Designing a nanobody against a DUF2384 protein

The target is a DUF2384 domain-containing protein from Alcaligenaceae, possibly just one domain of it. The site is mostly helical, taking in the N-terminal stretch of the chain and helices further along.

Target sequence: MTESQRVSSIKAGLQTIWADAIKNAFEVSSPNMLVLMNLSSSTLERRRKSAQPLDLVASERLDRIASVALMAEGVFEDQEAAARWMSSSNVALGGDAPVMLCETELGARQVRRVLNALEWGGVV

Starting nanobody (VHH), 116 residues: QVQLQESGGGLVQAGGSLRLSCAASGNLNDFGNVGWYRQAPGKEREFVAGIYGGLTIYADSVKGRFTISRDNAKNTVYLQMNSLKPEDTAVYYCAAPLDGSTDLYWGQGTQVTVSS

The two are predicted to dock like this:
Amino acid sequence: MTESQRVSSIKAGLQTIWADAIKNAFEVSSPNMLVLMNLSSSTLERRRKSAQPLDLVASERLDRIASVALMAEGVFEDQEAAARWMSSSNVALGGDAPVMLCETELGARQVRRVLNALEWGGVV
Amino acid sequence: QVQLQESGGGLVQAGGSLRLSCAASGNLNDFGNVGWYRQAPGKEREFVAGIYGGLTIYADSVKGRFTISRDNAKNTVYLQMNSLKPEDTAVYYCAAPLDGSTDLYWGQGTQVTVSS
Repeated sequence: MTESQRVSSIKAGLQTIWADAIKNAFEVSSPNMLVLMNLSSSTLERRRKSAQPLDLVASERLDRIASVALMAEGVFEDQEAAARWMSSSNVALGGDAPVMLCETELGARQVRRVLNALEWGGVV
Repeated sequence: QVQLQESGGGLVQAGGSLRLSCAASGNLNDFGNVGWYRQAPGKEREFVAGIYGGLTIYADSVKGRFTISRDNAKNTVYLQMNSLKPEDTAVYYCAAPLDGSTDLYWGQGTQVTVSS
């Protein structure tokens, strides 16, 4: 996807199924997923049932998680290893899981820096 | 407009394999956001597998057995289904949003039947 295409998808709003898919892929707890989505559980369920898209904030966060996860897959060359790394508490990130740091762009920047260090021969 | 056409369904014995294809007549290159769904008789449609920006995502029930892939040159997304179970019996649909749209465009579906 080009950056322009990603911007269009985010502005249109991602489908709720992608929130469910991300939660499952990175073993995000239900409370933490609601934090990422900035939604109540009742609001998320209502949007799922009516096929309503996620808002701009949630859509941008899901897109960011996907982008960082793809980078991790490139570094680890193993989808399962990348998913485990994304979901696991990480000392280099202050004990936070990489997937949760993607709530903000600054948090995602820290995750990308750690991935770069690993790719270029750095130590965790 | 994008038109989606599923193919590759059929009857297979449990433990067997099938490869489904989802061909598009429009711009599928935006579709790191393409999903496979399935619907068994009397049940609600459920997510099976998807591709978002190159990231592949699977329902728990199919992890390790199904593989989604994309051929951008052919505007085609594939679902490789291995170790099939009778529970996988359903009509399989591919779906994709158009650029800037929240609505999913659905294919016509392809029947997969897994006998024990």

Both chains are numbered sequentially, with no antibody scheme. Every structure and binding effect described here is a computational prediction, not a measurement. Each design adds mutations to the baseline, the best design up to that point.

1. Would Y52L/L55I/G100N be a step backward for this binder? Prediction: yes, binding worsens. In the baseline, CDR2's Tyr52 lies against the target's Leu14 and Trp18 and hydrogen-bonds to its Asp63, while the binder's Leu55 covers the target's Ala66, Ala69 and Leu70. Gly100 in CDR3 hardly participates. The variant cannot be placed reliably, so the three effects stay unresolved, and the starting design remains the baseline.

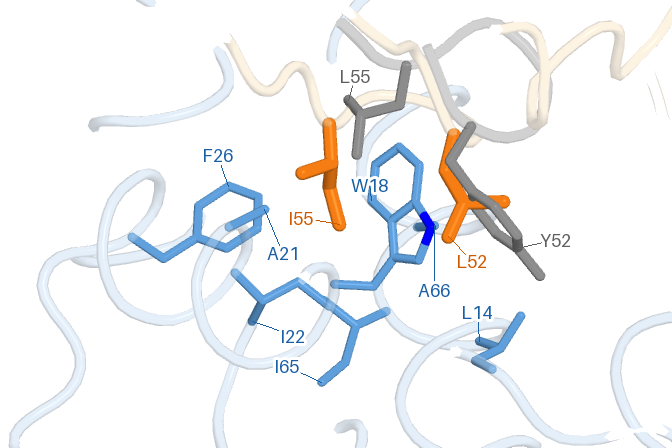
L55I and Y52L near the target's Leu14, Trp18 and Ala66, with old side chains gray, new ones orange and target residues blue. Here and below, any dashes link polar atoms that lie close in one sampled model; the discussion ignores those that don't recur across predictions.

2. Is the T56L/S101F/L104F variant worse at binding the target than the baseline? Prediction: no, it is about equivalent. The binder shifts, and in CDR3, Phe101 finds the target's Lys11, Ala12 and Leu56, while Phe104 extends from the target's Gln15 to its Pro53. However, CDR2 loses Thr56's hydrogen bonds to the target's Gln79, and the binder's Asn33 leaves the target's Trp18. Gains and losses may cancel; the baseline stands.

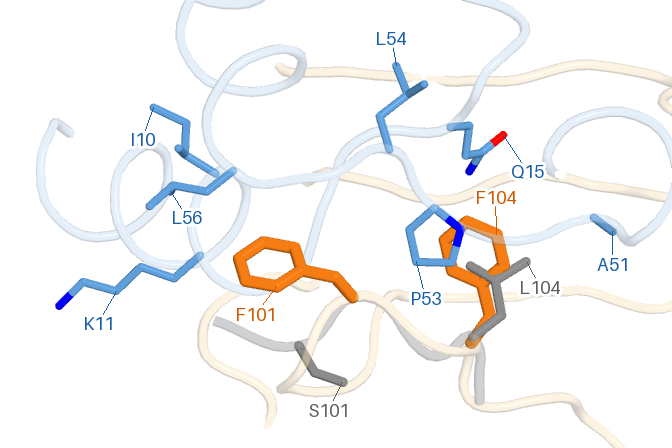
S101F and L104F near the target's Lys11, Gln15 and Pro53, with the old binder superimposed on the new pose.

3. Would N29V/L55E leave the binder binding any differently from the baseline? Prediction: yes, far more weakly, with no dependable pose. CDR1's Asn29 only grazes the target's Gln5, whereas the binder's Leu55 occupies a nonpolar patch. Putting a charged glutamate there is the likelier problem, though it is not tested alone.

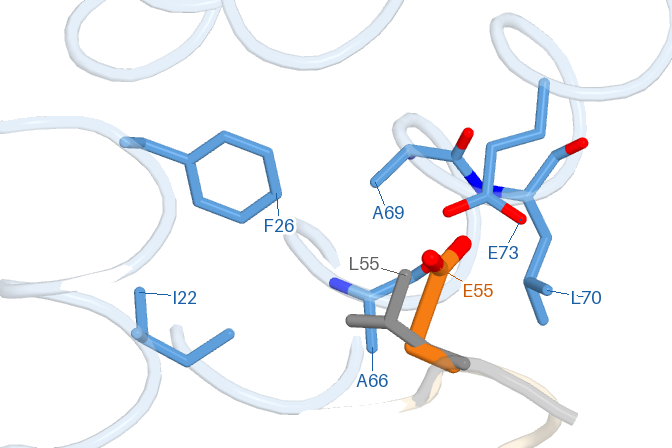
L55E near the target's Ala66, Leu70 and Glu73, with the variant superimposed on the earlier pose.

4. Would I51V/G53R set this binder back? Prediction: no, it is a step forward, and becomes the baseline. In CDR2, position 51 only brushes the target's Trp18 either way. Arg53 replaces a glycine that made little contact, forming a salt bridge with the target's Asp63 and a hydrogen bond to its Ser67, despite the like charge of its Arg6 nearby. The pose shifts, bringing CDR1 onto the target's Ser4, Gln5 and Ser8. The arginine is the plausible contributor, but the mutations are not separated.

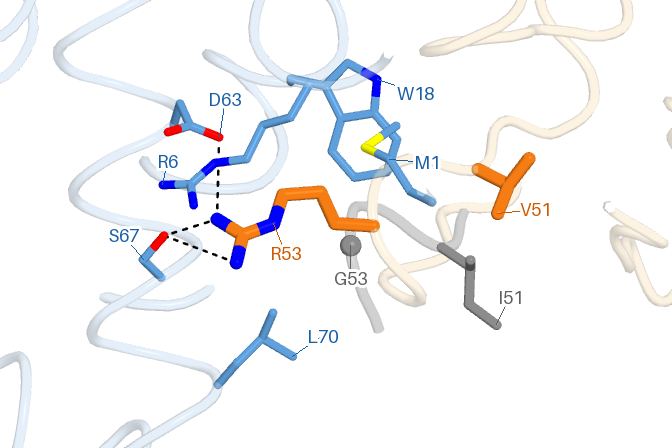
G53R and I51V near the target's Arg6, Trp18, Asp63 and Ser67.

5. Is the G100R variant a poorer binder than the baseline? Prediction: no, it is roughly equal. Where CDR3's glycine had no steady contact, arginine hydrogen-bonds to the backbone of the target's Lys11 and Ala12 and rests against its Asp55 and Leu56. Meanwhile CDR1 loses contacts with the target's Ser4, Gln5 and Ser8. This looks like an even trade, and the baseline is unchanged.

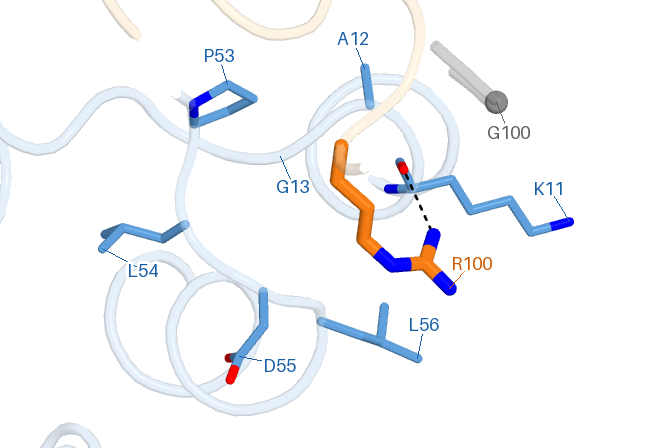
G100R near the target's Lys11, Ala12 and Asp55, with the old binder superimposed on the new pose.

6. Would V34W change how well the binder holds the target? Prediction: yes, it binds more weakly. Neither side chain at this CDR1 position makes steady contact, yet neighboring residues lose their hold on the target's Ser4, Gln5 and Ser8. Position 34 usually faces the nanobody's core, so a bulky tryptophan may displace the loop from within.

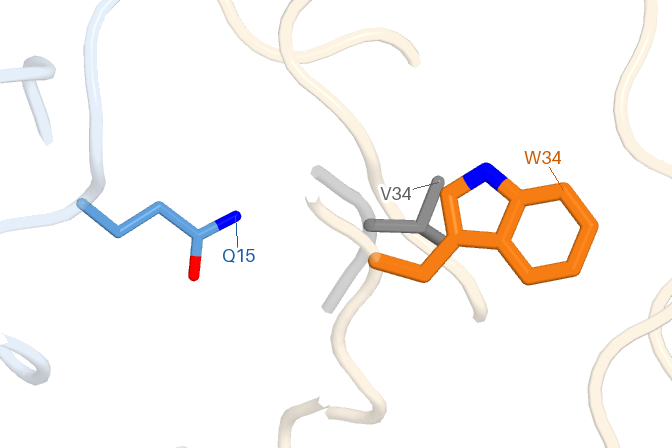
V34W, shown with the target's Gln15.

7. Would Y52H be a step backward? Prediction: yes, binding worsens greatly, and no reliable pose emerges. The baseline's Tyr52 spans the target's Met1, Ser9, Leu14 and Trp18 and hydrogen-bonds to its Asp63. Histidine, smaller and more polar, probably suits the greasy surface of that leucine and tryptophan poorly.

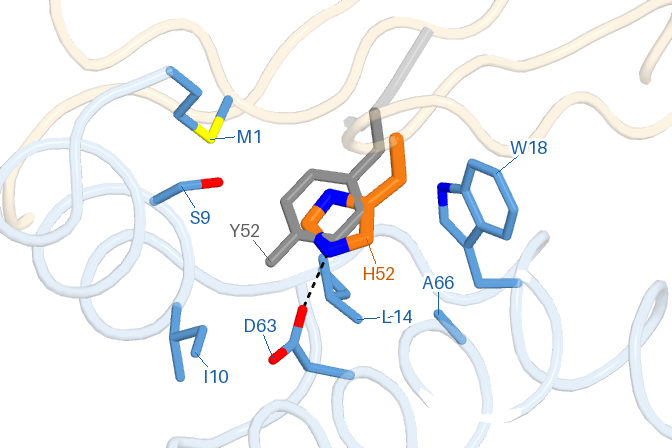
Y52H near the target's Leu14, Trp18 and Asp63.

8. Is the N33G/Y52H/L104M variant worse at binding than the baseline? Prediction: yes, much worse, again without a credible pose. Besides replacing Tyr52, it alters CDR1's Asn33, which touches the target's Leu14, and CDR3's Leu104, which touches the target's Gln15. The histidine alone was enough for a large predicted loss, so little is learned about the other two.

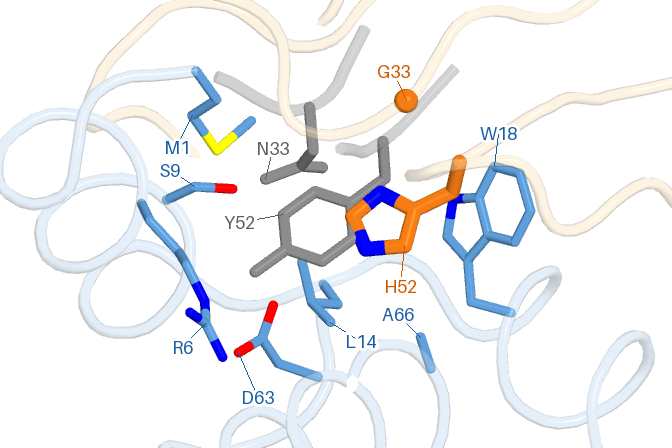
Y52H and N33G near the target's Ser9, Leu14, Trp18 and Asp63.

9. Would Y52L/G100R/T102S leave the binder binding any differently? Prediction: yes, more strongly, and all three mutations enter the baseline. The binder's Leu52 gives up tyrosine's hydrogen bond to the target's Asp63 and, in a shifted pose, nestles among the target's Leu14, Trp18, Ile22 and Ala66. In CDR3, Ser102 makes a backbone hydrogen bond to the target's Gln15 and meets its Pro53, which threonine only skimmed; Arg100 hardly touches. Nonpolar fit may explain the gain, though no mutation can claim it alone. Y52L also appeared in design 1, so its context evidently matters.

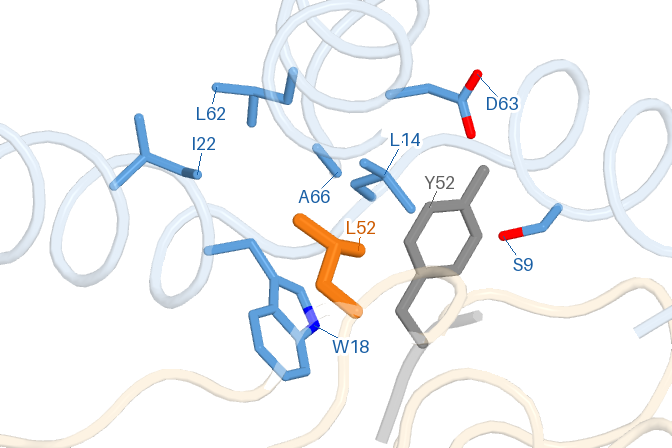
Y52L near the target's Leu14, Trp18, Ile22 and Ala66.

10. Would G32Y be a setback for this binder? Prediction: no, it is an advance, and becomes the baseline. CDR1's glycine scarcely reached the target's Met1. Tyrosine lies against the target's Met1, Arg6, Ser9 and Leu14 and hydrogen-bonds to its Asp63, while the binder's Asn33 loses a hydrogen bond to that Ser9. The ring apparently fills vacant space and gives the aspartate back the kind of partner that Tyr52 once supplied.

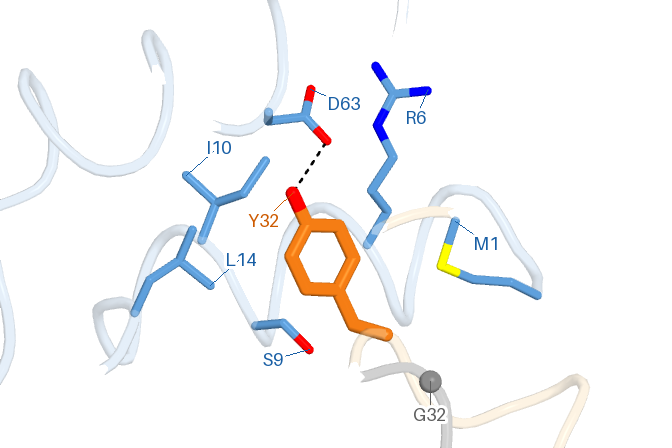
G32Y near the target's Met1, Arg6, Leu14 and Asp63.

11. Does the S101I variant bind less well than the baseline? Prediction: yes, it is worse. Serine and isoleucine at this CDR3 position both just graze the target's Ala12, so the added hydrophobic bulk finds no partner. Elsewhere, the binder's Leu52 loses the target's Ala66, and its Asn33 gains a hydrogen bond to the target's Trp18. These small changes do not clearly explain the result.

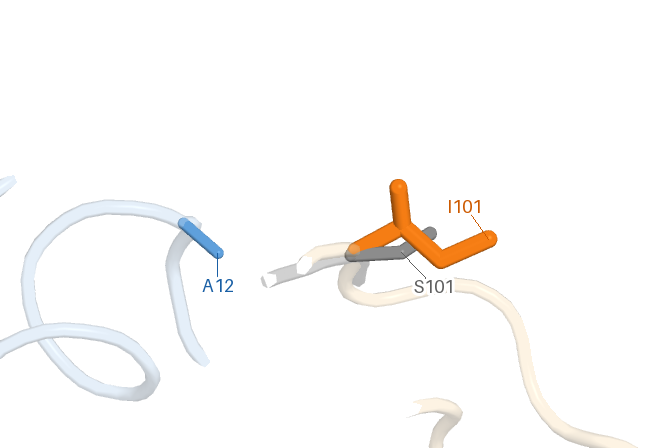
S101I near the target's Ala12.

12. Would S102A make any difference to binding? Prediction: no, essentially none. Alanine keeps CDR3's hydrogen bond to the target's Gln15, which uses the binder's backbone, and still touches the target's Pro53. The serine hydroxyl therefore seems dispensable, though the baseline retains it.

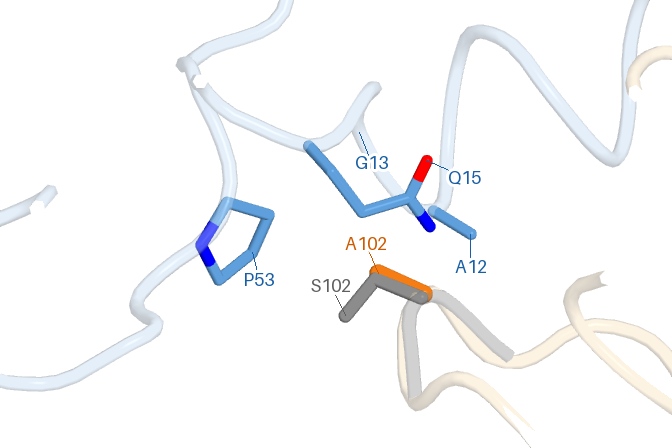
S102A near the target's Gln15 and Pro53.

13. Would L52H/S102K be a step backward? Prediction: yes, a large one. The binder's His52 still touches the target's Leu14 and Trp18 and hydrogen-bonds to its Asp63, but loses its Ala66. CDR3's Lys102 forfeits the backbone bond to the target's Gln15. The pose moves, and the binder's Tyr32 leaves the target's Arg6 and Ser9. Either mutation could be responsible, but an added hydrogen bond is no guarantee of better predicted binding.

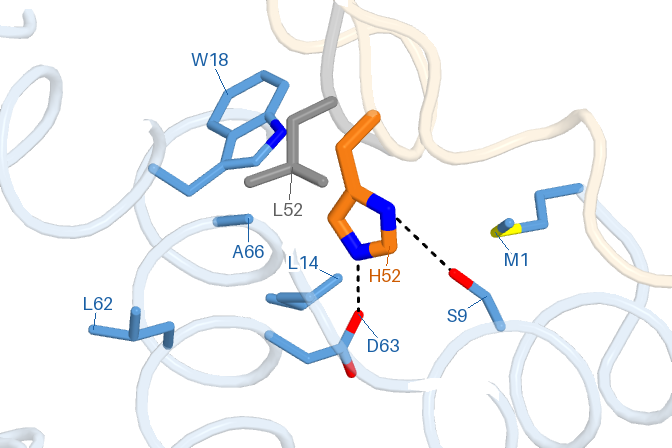
L52H near the target's Leu14, Trp18, Asp63 and Ala66.

14. Is the D30S/L104S variant worse at binding than the baseline? Prediction: yes, far worse. CDR1's Asp30 rested on the target's Gln5, which serine hardly reaches. CDR3's Ser104 hydrogen-bonds to the target's Gln15 in place of leucine's packing. The binder's Thr56 also loses a hydrogen bond to the target's Gln79, and its Ser102 leaves the target's Pro53. Shrinking both side chains may loosen the edges of the interface.

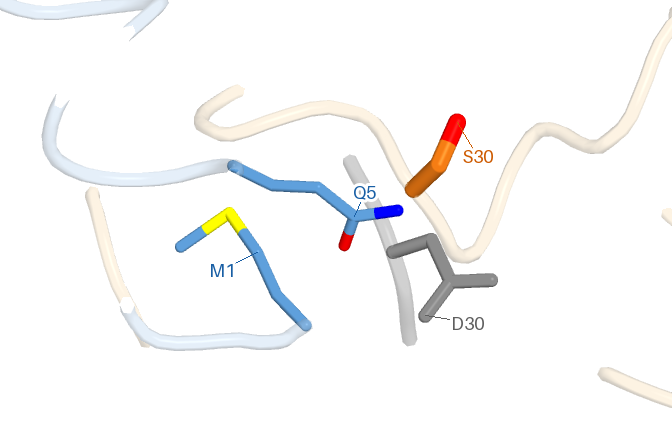
D30S near the target's Met1 and Gln5.

15. Would L52R/Y58E leave the binder binding any differently? Prediction: yes, much more weakly, with no trustworthy pose. In CDR2, Tyr58 only brushes the target's Gln79, while Leu52 sits among the target's Leu14, Trp18 and Ala66. A long, charged arginine in that nonpolar setting is the more obvious suspect, although the glutamate may contribute.

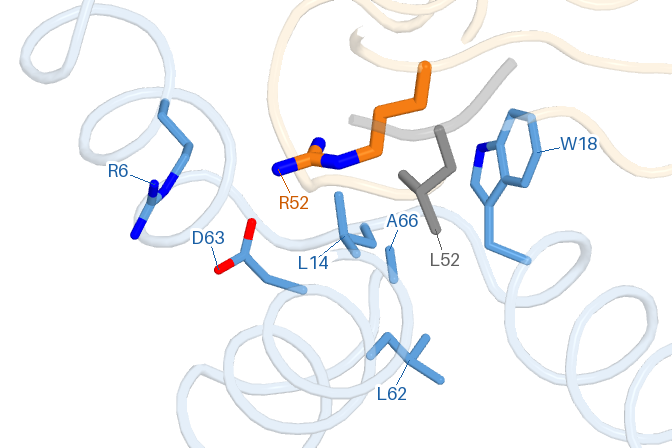
L52R near the target's Leu14, Trp18 and Asp63, with the variant superimposed on the earlier pose.

16. Would L104Y set this binder back? Prediction: yes, binding worsens. Tyrosine at this CDR3 position lies against the target's Gln15 just as leucine does, with no new partner for its ring or hydroxyl. The binder's Asn33 even gains a hydrogen bond to the target's Trp18, so the contacts leave the decline unexplained.

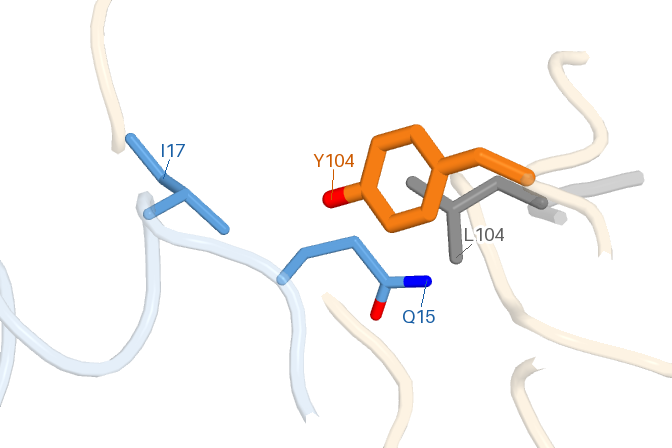
L104Y near the target's Gln15 and Ile17.

17. Is the V51F/L52I variant a poorer binder than the baseline? Prediction: yes, by a wide margin. In CDR2, Phe51 makes no more contact than valine did, and Ile52 keeps the target's Trp18 but loses its Leu14 and Ala66. Isoleucine branches closer to the backbone than leucine, so shape may matter as well as hydrophobicity. The bulky phenylalanine could also disturb the loop.

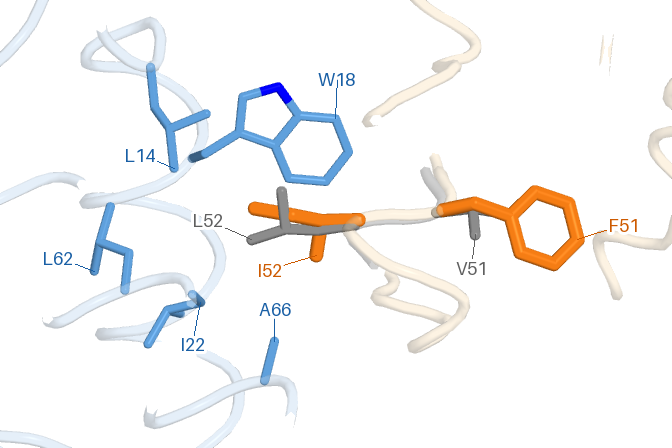
L52I and V51F near the target's Leu14, Trp18 and Ala66.

18. Would F31T/Y32F/L55V change how well the binder holds the target? Prediction: yes, it binds far more weakly and cannot be placed reliably. In CDR1, Phe31 had little target contact, but Y32F removes the hydroxyl that can bond to the target's Asp63. In CDR2, valine is shorter than the leucine spanning the target's Phe26, Ala66, Ala69 and Leu70. Either loss could matter, as could reshaping CDR1.

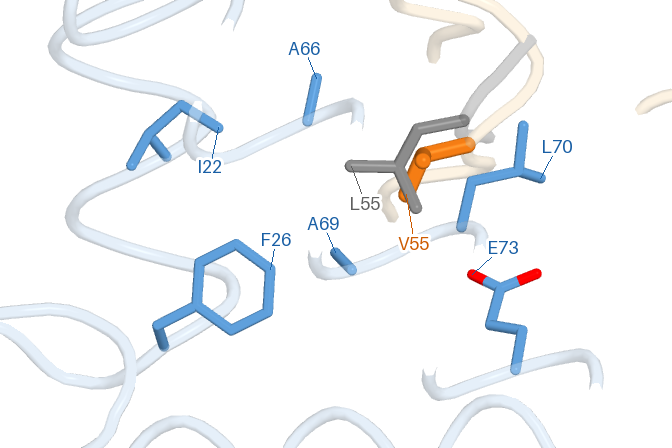
L55V near the target's Phe26, Ala66, Ala69 and Leu70.

19. Would N33S/L52Y/R53Y be a step backward? Prediction: yes, binding worsens sharply. The binder's Ser33 hydrogen-bonds to the target's Trp18, and the restored Tyr52 to the target's Asp63. But Tyr53 cannot make arginine's salt bridge with that aspartate, and the binder's Tyr32 loses its own bond to it. The lost charge pair and competition between tyrosines are plausible causes, neither tested separately.

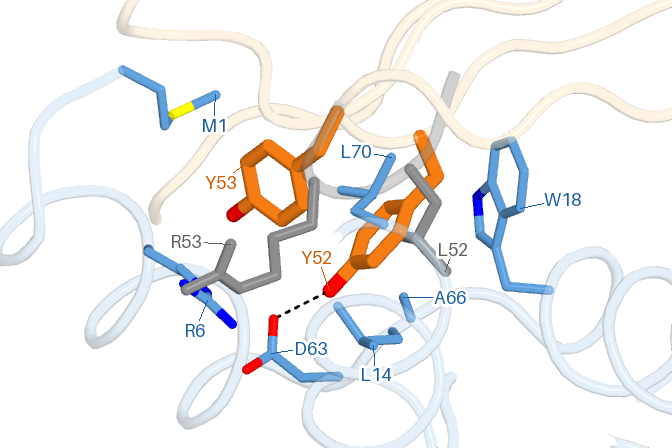
R53Y and L52Y near the target's Arg6, Trp18, Asp63 and Leu70.

The best design overall is design 10, carrying G32Y/I51V/Y52L/G53R/G100R/T102S. It is predicted to bind far better than the start, and its modelled interface is confident.

Final sequence: QVQLQESGGGLVQAGGSLRLSCAASGNLNDFYNVGWYRQAPGKEREFVAGVLRGLTIYADSVKGRFTISRDNAKNTVYLQMNSLKPEDTAVYYCAAPLDRSSDLYWGQGTQVTVSS

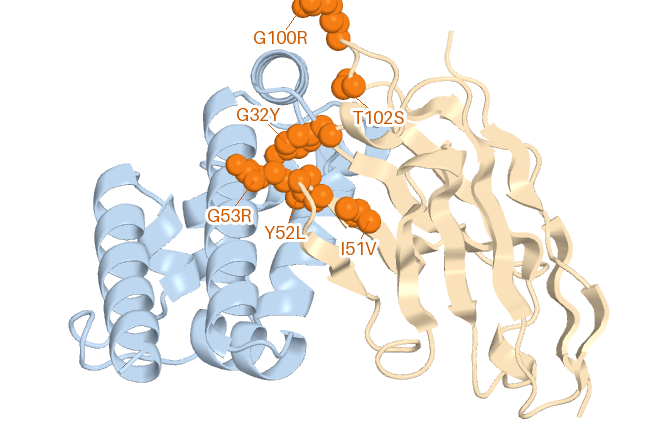
The final complex, with the target pale blue, the binder pale orange and side chains that differ from the start as orange spheres.

What does this target want from a binder? The predictions favor nonpolar coverage of its Leu14, Trp18, Ala21, Ile22, Ala66 and Leu70, supplied by the binder's Leu52, Leu55, Ile57 and framework Phe47, with Asn33 also against the tryptophan. Beside that surface, they favor two partners for the target's Asp63: a tyrosine at binder position 32, the only gain traced to a single mutation, and an arginine at 53. At the edges, they favor retaining the binder's Asp30 against the target's Gln5 and Thr56 against its Gln79, with serine or alanine at binder position 102 and leucine at 104 beside the target's Gln15.

The predictions disfavor histidine at binder position 52, tryptophan at 34, isoleucine at 101 and tyrosine at 104. On evidence from combined mutations only, they also argue against arginine or isoleucine at 52, lysine at 102, and replacing Arg53 or Leu55. Extra CDR3 contacts bring no predicted benefit in the designs where contacts elsewhere are given up to make them.